# A nanobody against bacterial acyl carrier protein

Acyl carrier protein is a small, acidic protein that shuttles growing acyl chains between biosynthetic enzymes. The site studied here was largely helical, mixing hydrophobic side chains with serines and carboxylates.

Target sequence: MTDLKNELRSLIVEALRLNQPPESIPENNLTATLGLDSINSLELLILVEDHFKIRINDEDLSVALVDSLDVLSNYITGKLLLPSQDSGEAEVGAII

Starting nanobody: QVQLQESGGGLVQAGGSLRLSCAASGSIVSKAWMTWYRQAPGKQREWVATMLTDGKTIYASSVEGRFTLSRDNAKNTVYLQMNSLKPEDTAVYYCNLAEGFTQYWGQGTQVTVSS

The predicted pose of the binder on its target:
């Protein structure tokens, strides 16, 4: 969880092209603090998908998802535990 | 127009329980992300719990195991069951409805936990 949030902070700095270190990224209120809008939020989520090799469902494209490292990290963890059907979902113990 | 009405707050002794309600109109709770935040005086707003559209729930570590989200689609309402309350849970609790990158806030309901 801690390492995941640190990875997310680095992705946020990259996605938003910030001139501040990852450790300076706050845990909450990211939309107001970092000026996230629908465009740069989608850029962030694309980087998240590529980095973690997950797919974020269209119905999950929510401002709530990008506003908190707690929410985003828990969402990613859930996706990593329940991989997509394209990745051999029927072999739970054998794949993990 | 989307409107959210929180209710169920009040004064309770430590160890007690409360159930908060957030009734929505103008949008459908099962088609949105429903989130509870809380804010104590002089502190930043803190994430508490979120229900995704498929009903999956995620919780802040400070409340996991004590708080439970649920949803009644027929009443278009989400609930936050708060058990084993602590003085540190004292705050105004806000309901949030997020449809894509548009969000709506309720006016909040006060929860006060006395020691």
């Amino acid at each position: 969880m801690t390492d995941l949030k640190n990875e997310l902070r680095s992705l946020i700095v990259e996605a938003l092209r910030l001139n501040q270190p990852p450790e300076s990224i706050p845990e909450n209120n990211l939309t107001a603090t970092l000026g996230l809008d629908s465009i740069n939020s989608l850029e962030l989520l694309i980087l998240v998908e590529d980095h973690f090799k997950i797919r974020i469902n269209d119905e999950d494209l929510s401002v709530a998802l990008v506003d908190s490292l707690d929410v985003l990290s828990n969402y990613i963890t859930g996706k990593l535990l329940l991989p997509s059907q394209d990745s051999g979902e029927a072999e739970v113990g054998a794949i993990i | 127009q989307v409107q959210l009405q929180e209710s169920g707050g009040g004064l309770v002794q430590a160890g007690g329980s409360l159930r908060l309600s957030c009734a929505a109109s103008g949008s459908i709770v099962s088609k949105a992300w429903m989130t509870w935040y809380r804010q104590a005086p002089g502190k930043q707003r803190e994430w508490v719990a979120t229900m995704l559209t498929d009903g999956k729930t995620i919780y802040a570590s400070s409340v996991e195991g004590r708080f439970t989200l649920s949803r009644d689609n027929a009443k278009n309402t989400v609930y936050l069951q708060m058990n084993s309350l602590k003085p540190e849970d004292t705050a105004v609790y806000y309901c949030n409805l997020a449809e894509g990158f548009t969000q709506y806030w309720g006016q909040g309901t006060q929860v006060t936990v006395s020691s």

Residues are numbered sequentially along each chain, not by an antibody scheme, and all substitutions are in the binder. Every structure and binding outcome below was computed, and none was measured.

## 1. F101W

In CDR3, F101 lay against target S38, S41, L42, L61, S62 and V63. F101W was flagged as probably tighter than the starting design and became the current lead. Tryptophan touched the same residues, so its larger ring presumably covered this partly hydrophobic patch more fully.

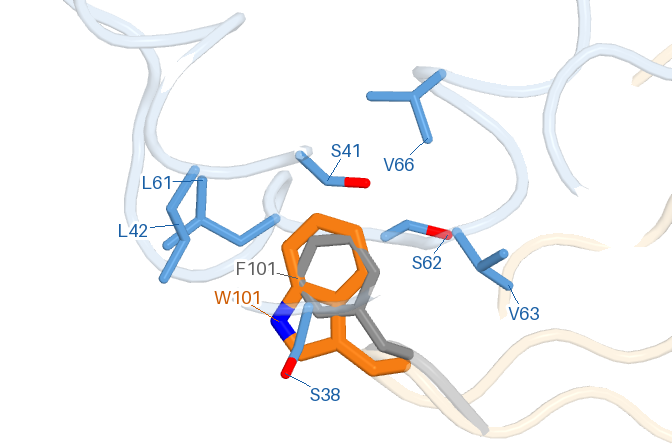
F101W near target S38, S41, L42 and L61–V63, with the old side chain gray, the new one orange and target residues blue. Each close-up shows one of several predicted models, with close polar atoms joined by dashes; a bond that most other predictions lack is treated as absent in the text.

## 2. G100V+T102A

G100 formed a backbone-to-backbone hydrogen bond with target V63, which T102 only grazed. The modeled complex suggested that G100V+T102A loosened binding, and the pair was dropped. Valine kept the bond and reached target L61, but W101 lost target L61, S62 and V63. The added bulk may have displaced the tryptophan, although neither substitution was tested alone.

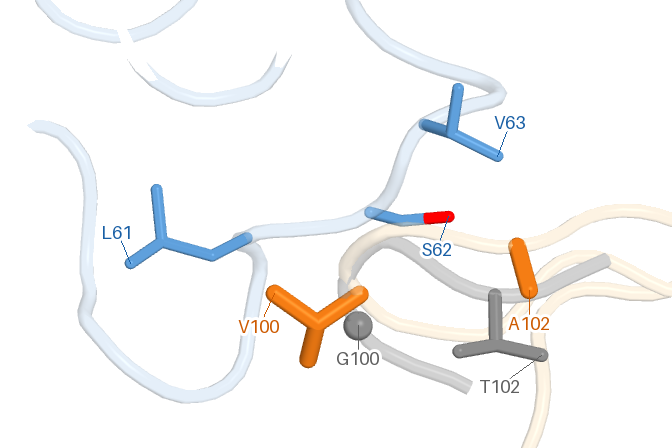
G100V+T102A beside target L61, S62 and V63.

## 3. I58V

I58, in CDR2, rested on target V71 and N74. With I58V, the binder was predicted to bind about as before, so the current lead stood. Valine kept both partners and added target D70, while framework W47 reached target N28. Isoleucine's extra carbon seemed dispensable.

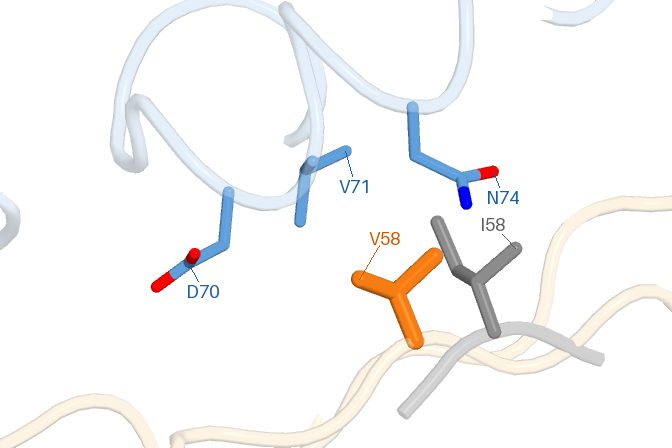
I58V beside target D70, V71 and N74.

## 4. I28D+T53I+I58V

Binder I28 and T53 had no stable target contacts, and I58 touched target V71 and N74. With I28D+T53I+I58V, the predicted grip tightened, and all three were carried forward.

D28 made no lasting contact, I53 brushed target E59, and V58 sat as in trial 3. Binder R45 gained a backbone hydrogen bond to target N29, W47 met target N28, and T50 met target V71. Since I58V alone had been neutral, the gain probably involved one or both of the other substitutions.

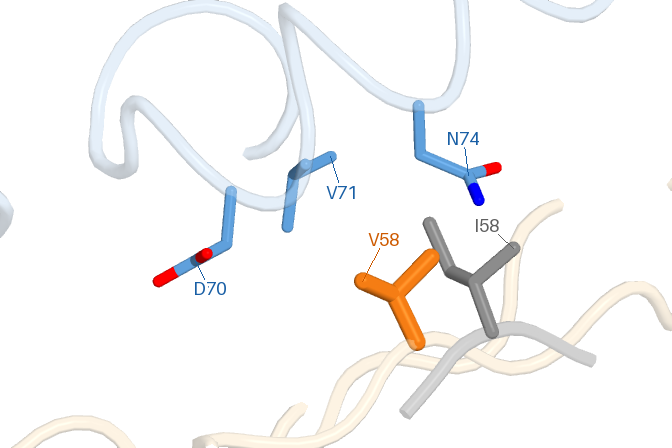
I58V, one of the trial's substitutions, beside target D70, V71 and N74.

## 5. L52F

In the current lead, CDR2 residue L52 scarcely reached target Y75. With L52F, binding was expected to be better, and this design became the current lead. Phenylalanine spread across target V71, N74 and Y75, although V58 let go of V71. A flat ring probably bridged this helix face better than leucine could.

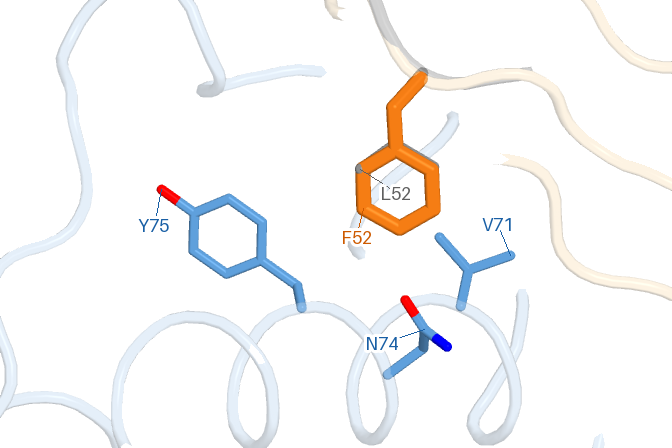
L52F beside target V71, N74 and Y75.

## 6. F52I

F52 covered target V71, N74 and Y75. F52I was flagged as probably far looser than the current lead and was discarded. Isoleucine held no stable contact, and G100 lost a backbone hydrogen bond it had acquired with target S62. Hydrophobicity without the ring's reach appeared insufficient.

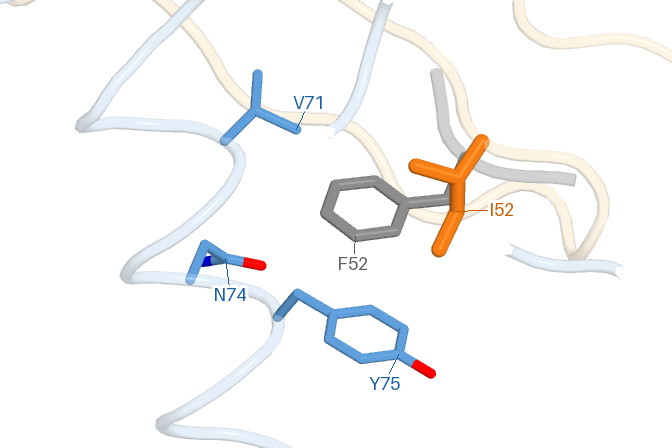
F52I beside target V71, N74 and Y75.

## 7. A98S+G100S

In CDR3, A98 skimmed target S62, V63 and A64, while G100 hydrogen-bonded to S62 and V63. The model suggested that A98S+G100S greatly loosened binding, so neither was kept. S98 sat much as alanine had, but S100 retained only the V63 bond, and F52 lost target N74. Either hydroxyl may have disturbed the loop's close fit.

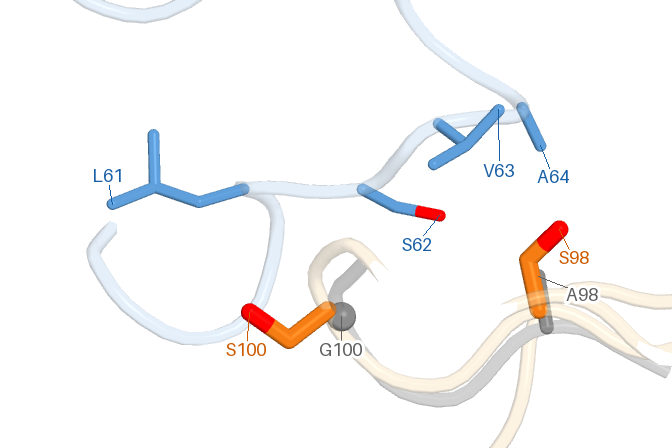
A98S+G100S beside target L61, S62, V63 and A64.

## 8. G100F

G100 bonded through its backbone to target S62 and V63. With G100F, the binder was predicted to bind less avidly, and glycine stayed. The ring reached target L61 and the V63 bond survived, but the S62 bond did not. Together with trials 2 and 7, this suggested that the loop fitted best with no side chain here.

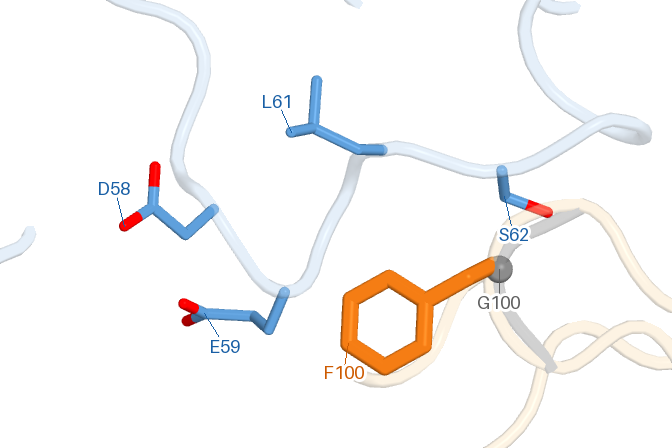
G100F beside target D58, E59, L61 and S62.

## 9. F52W+V58H

F52 lay on target V71, N74 and Y75, and V58 on target D70 and N74. F52W+V58H sharply weakened the computed grip and was set aside.

W52 retained only Y75, while H58 touched and hydrogen-bonded to N74, and A98 settled onto target A64. Binder K56 lost its own bond to N74, W47 lost target S68, and T50 lost target V71. Two larger side chains may have crowded the same helix face.

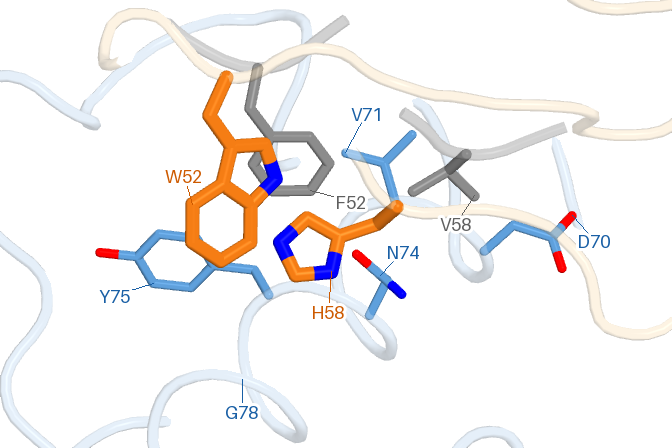
F52W+V58H beside target D70, V71, N74, Y75 and G78.

## 10. T50I+F52L+A98L

T50 touched target V71, F52 spanned target V71, N74 and Y75, and A98 grazed target S62–A64. With T50I+F52L+A98L, binding was expected to be far poorer, and the current lead remained. No reliable binding geometry emerged. Reverting to L52 had probably cost something, given trial 5, but the other substitutions may also have contributed.

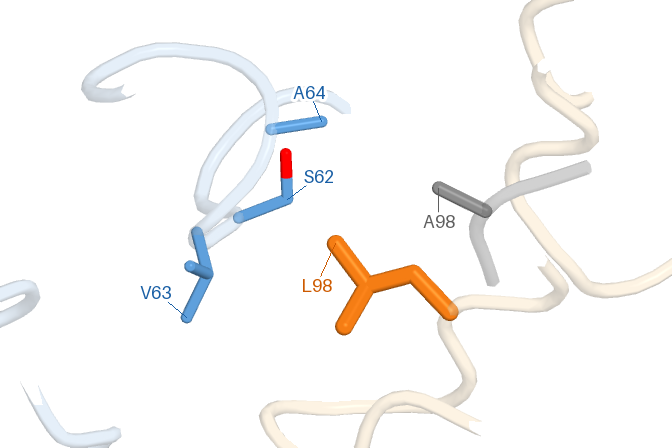
A98L, one of the trial's substitutions, beside target S62, V63 and A64.

## 11. I53D+G100K+W101F

I53 brushed target E59, G100 bonded to target S62 and V63, and W101 covered the patch around target L42 and L61. I53D+G100K+W101F was flagged as probably much looser and was rejected. The binder could not be placed with confidence. Undoing trial 1, replacing the glycine and putting a carboxylate near E59 were all plausible causes.

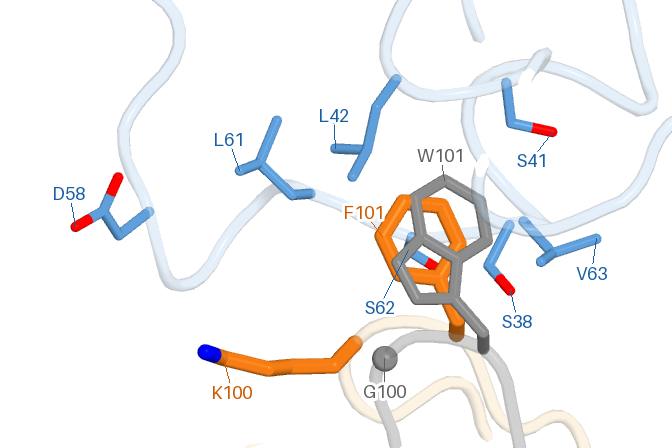
W101F and G100K near target S38, S41, L42, D58 and L61–V63.

## 12. A98E

A98 made only glancing contact with target S62, V63 and A64. The modeled complex suggested that A98E loosened binding, so alanine was retained.

Glutamate pressed against S62 and V63 and hydrogen-bonded to the backbone of V63 and A64. W33 gained a bond to target S62, and I53 and V58 settled onto target E59 and V71, respectively. However, G100 lost its bonds to S62 and V63. The new contacts apparently did not repay that loss.

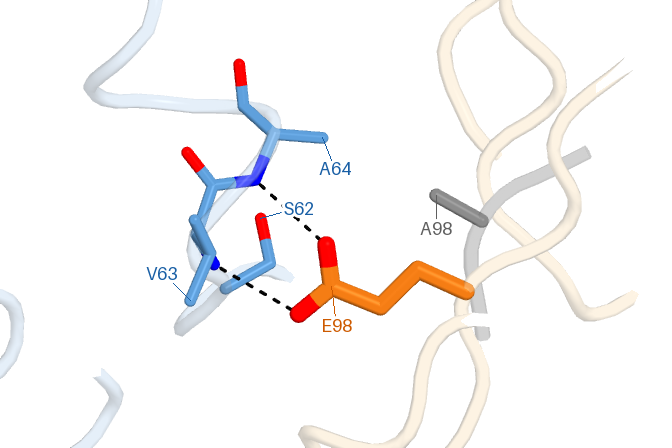
A98E beside target S62, V63 and A64.

## 13. W33N

In CDR1, W33 lay across target D60, S62, A64 and L65. With W33N, the binder was predicted to bind far less avidly, and the substitution was dropped. No dependable complex was obtained. A small polar amide probably could not replace the ring's broad packing surface.

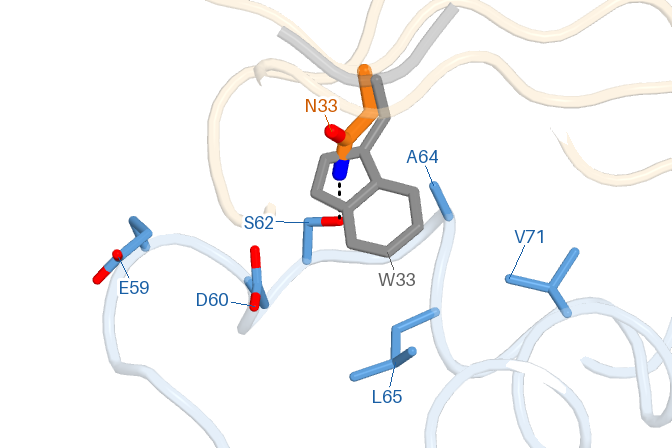
W33N near target E59, D60, S62, A64, L65 and V71.

## 14. F52V+V58I+A98I

F52 and V58 shared the target helix from D70 to Y75, while A98 skimmed target S62–A64. After F52V+V58I+A98I, the predicted grip was much weaker, and none was kept. The model found no trustworthy placement. Trial 6 made the missing ring a suspect, though bulk at position 98 could also have mattered.

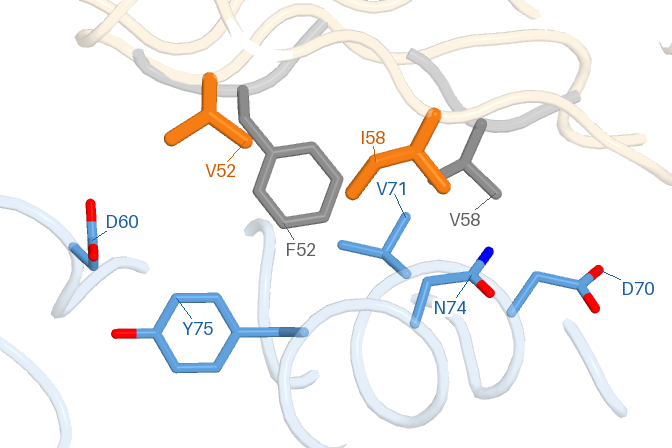
V58I and F52V near target D60, D70, V71, N74 and Y75.

## 15. Q103H

Q103, in CDR3, leaned on target V63. With Q103H, binding was expected to be far poorer, so glutamine stayed. Histidine still touched V63, and V58 gained target V71. These contacts did not explain the decline.

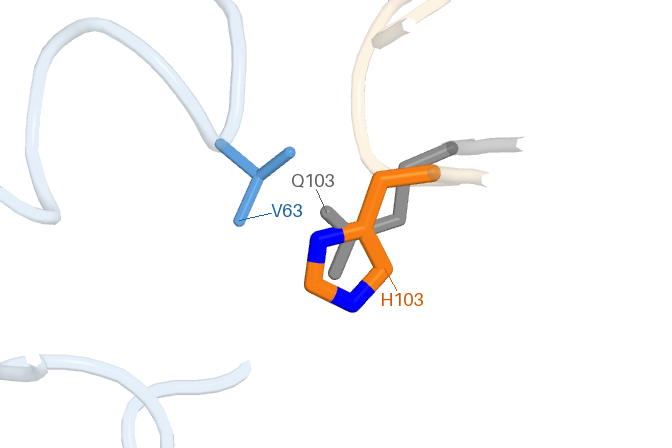
Q103H beside target V63.

## 16. W33F+E99K

W33 touched target D60, S62, A64 and L65, whereas E99 in CDR3 had no stable partner. W33F+E99K was flagged as probably tighter and became the current lead.

F33 kept all those neighbors except L65, I53 settled onto target E59, and V58 regained target V71. K99 made no lasting contact. The smaller ring may have seated CDR2 better, or the charge reversal may have suited the acidic target; the trial could not separate these effects.

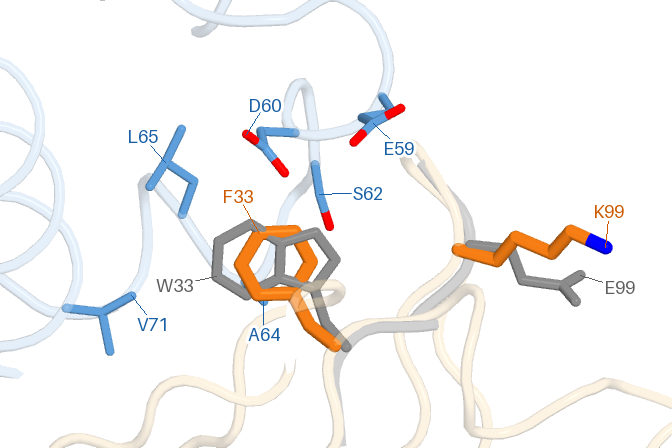
W33F+E99K near target E59, D60, S62, A64, L65 and V71.

## What the predictions favor

The best design overall came from trial 16 and carried I28D+W33F+L52F+T53I+I58V+E99K+F101W. It was predicted to bind far better than the starting nanobody, with a confidently modeled interface.

Final nanobody: QVQLQESGGGLVQAGGSLRLSCAASGSDVSKAFMTWYRQAPGKQREWVATMFIDGKTVYASSVEGRFTLSRDNAKNTVYLQMNSLKPEDTAVYYCNLAKGWTQYWGQGTQVTVSS

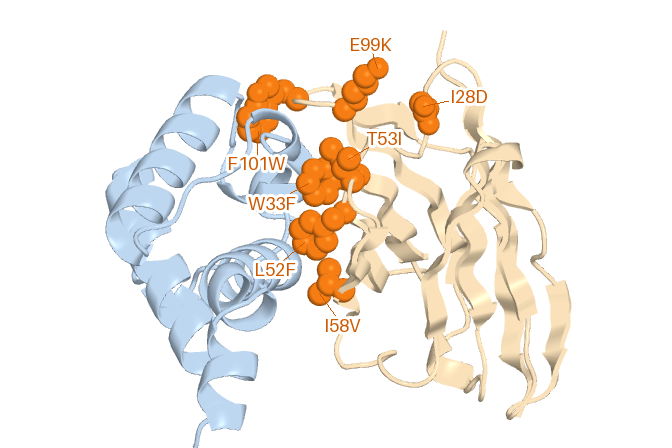
The whole final complex, with the target pale blue, the binder pale orange and side chains that differ from the start as orange spheres.

The predictions favored three aromatic anchors on the binder: tryptophan at 101 on the patch around target L42 and L61, phenylalanine at 52 across target V71, N74 and Y75, and a ring at 33 over target D60, S62 and A64. Between them, they favored glycine at 100, hydrogen-bonding through its backbone to target S62 and V63, with alanine at 98 and glutamine at 103.

Valine and isoleucine served about equally at 58. Binder T50 and I53 added packing, as did framework W47, while Y37 and R45 hydrogen-bonded to target D67 and N29, respectively. D28, I53 and K99 appeared in improved designs, but their individual worth remained unknown.

The models argued against aliphatic residues at 52, asparagine at 33, histidine at 103, and added bulk at 98 or 100. New contacts seemed of little use when they cost the aromatic packing or the backbone hydrogen bonds of CDR3.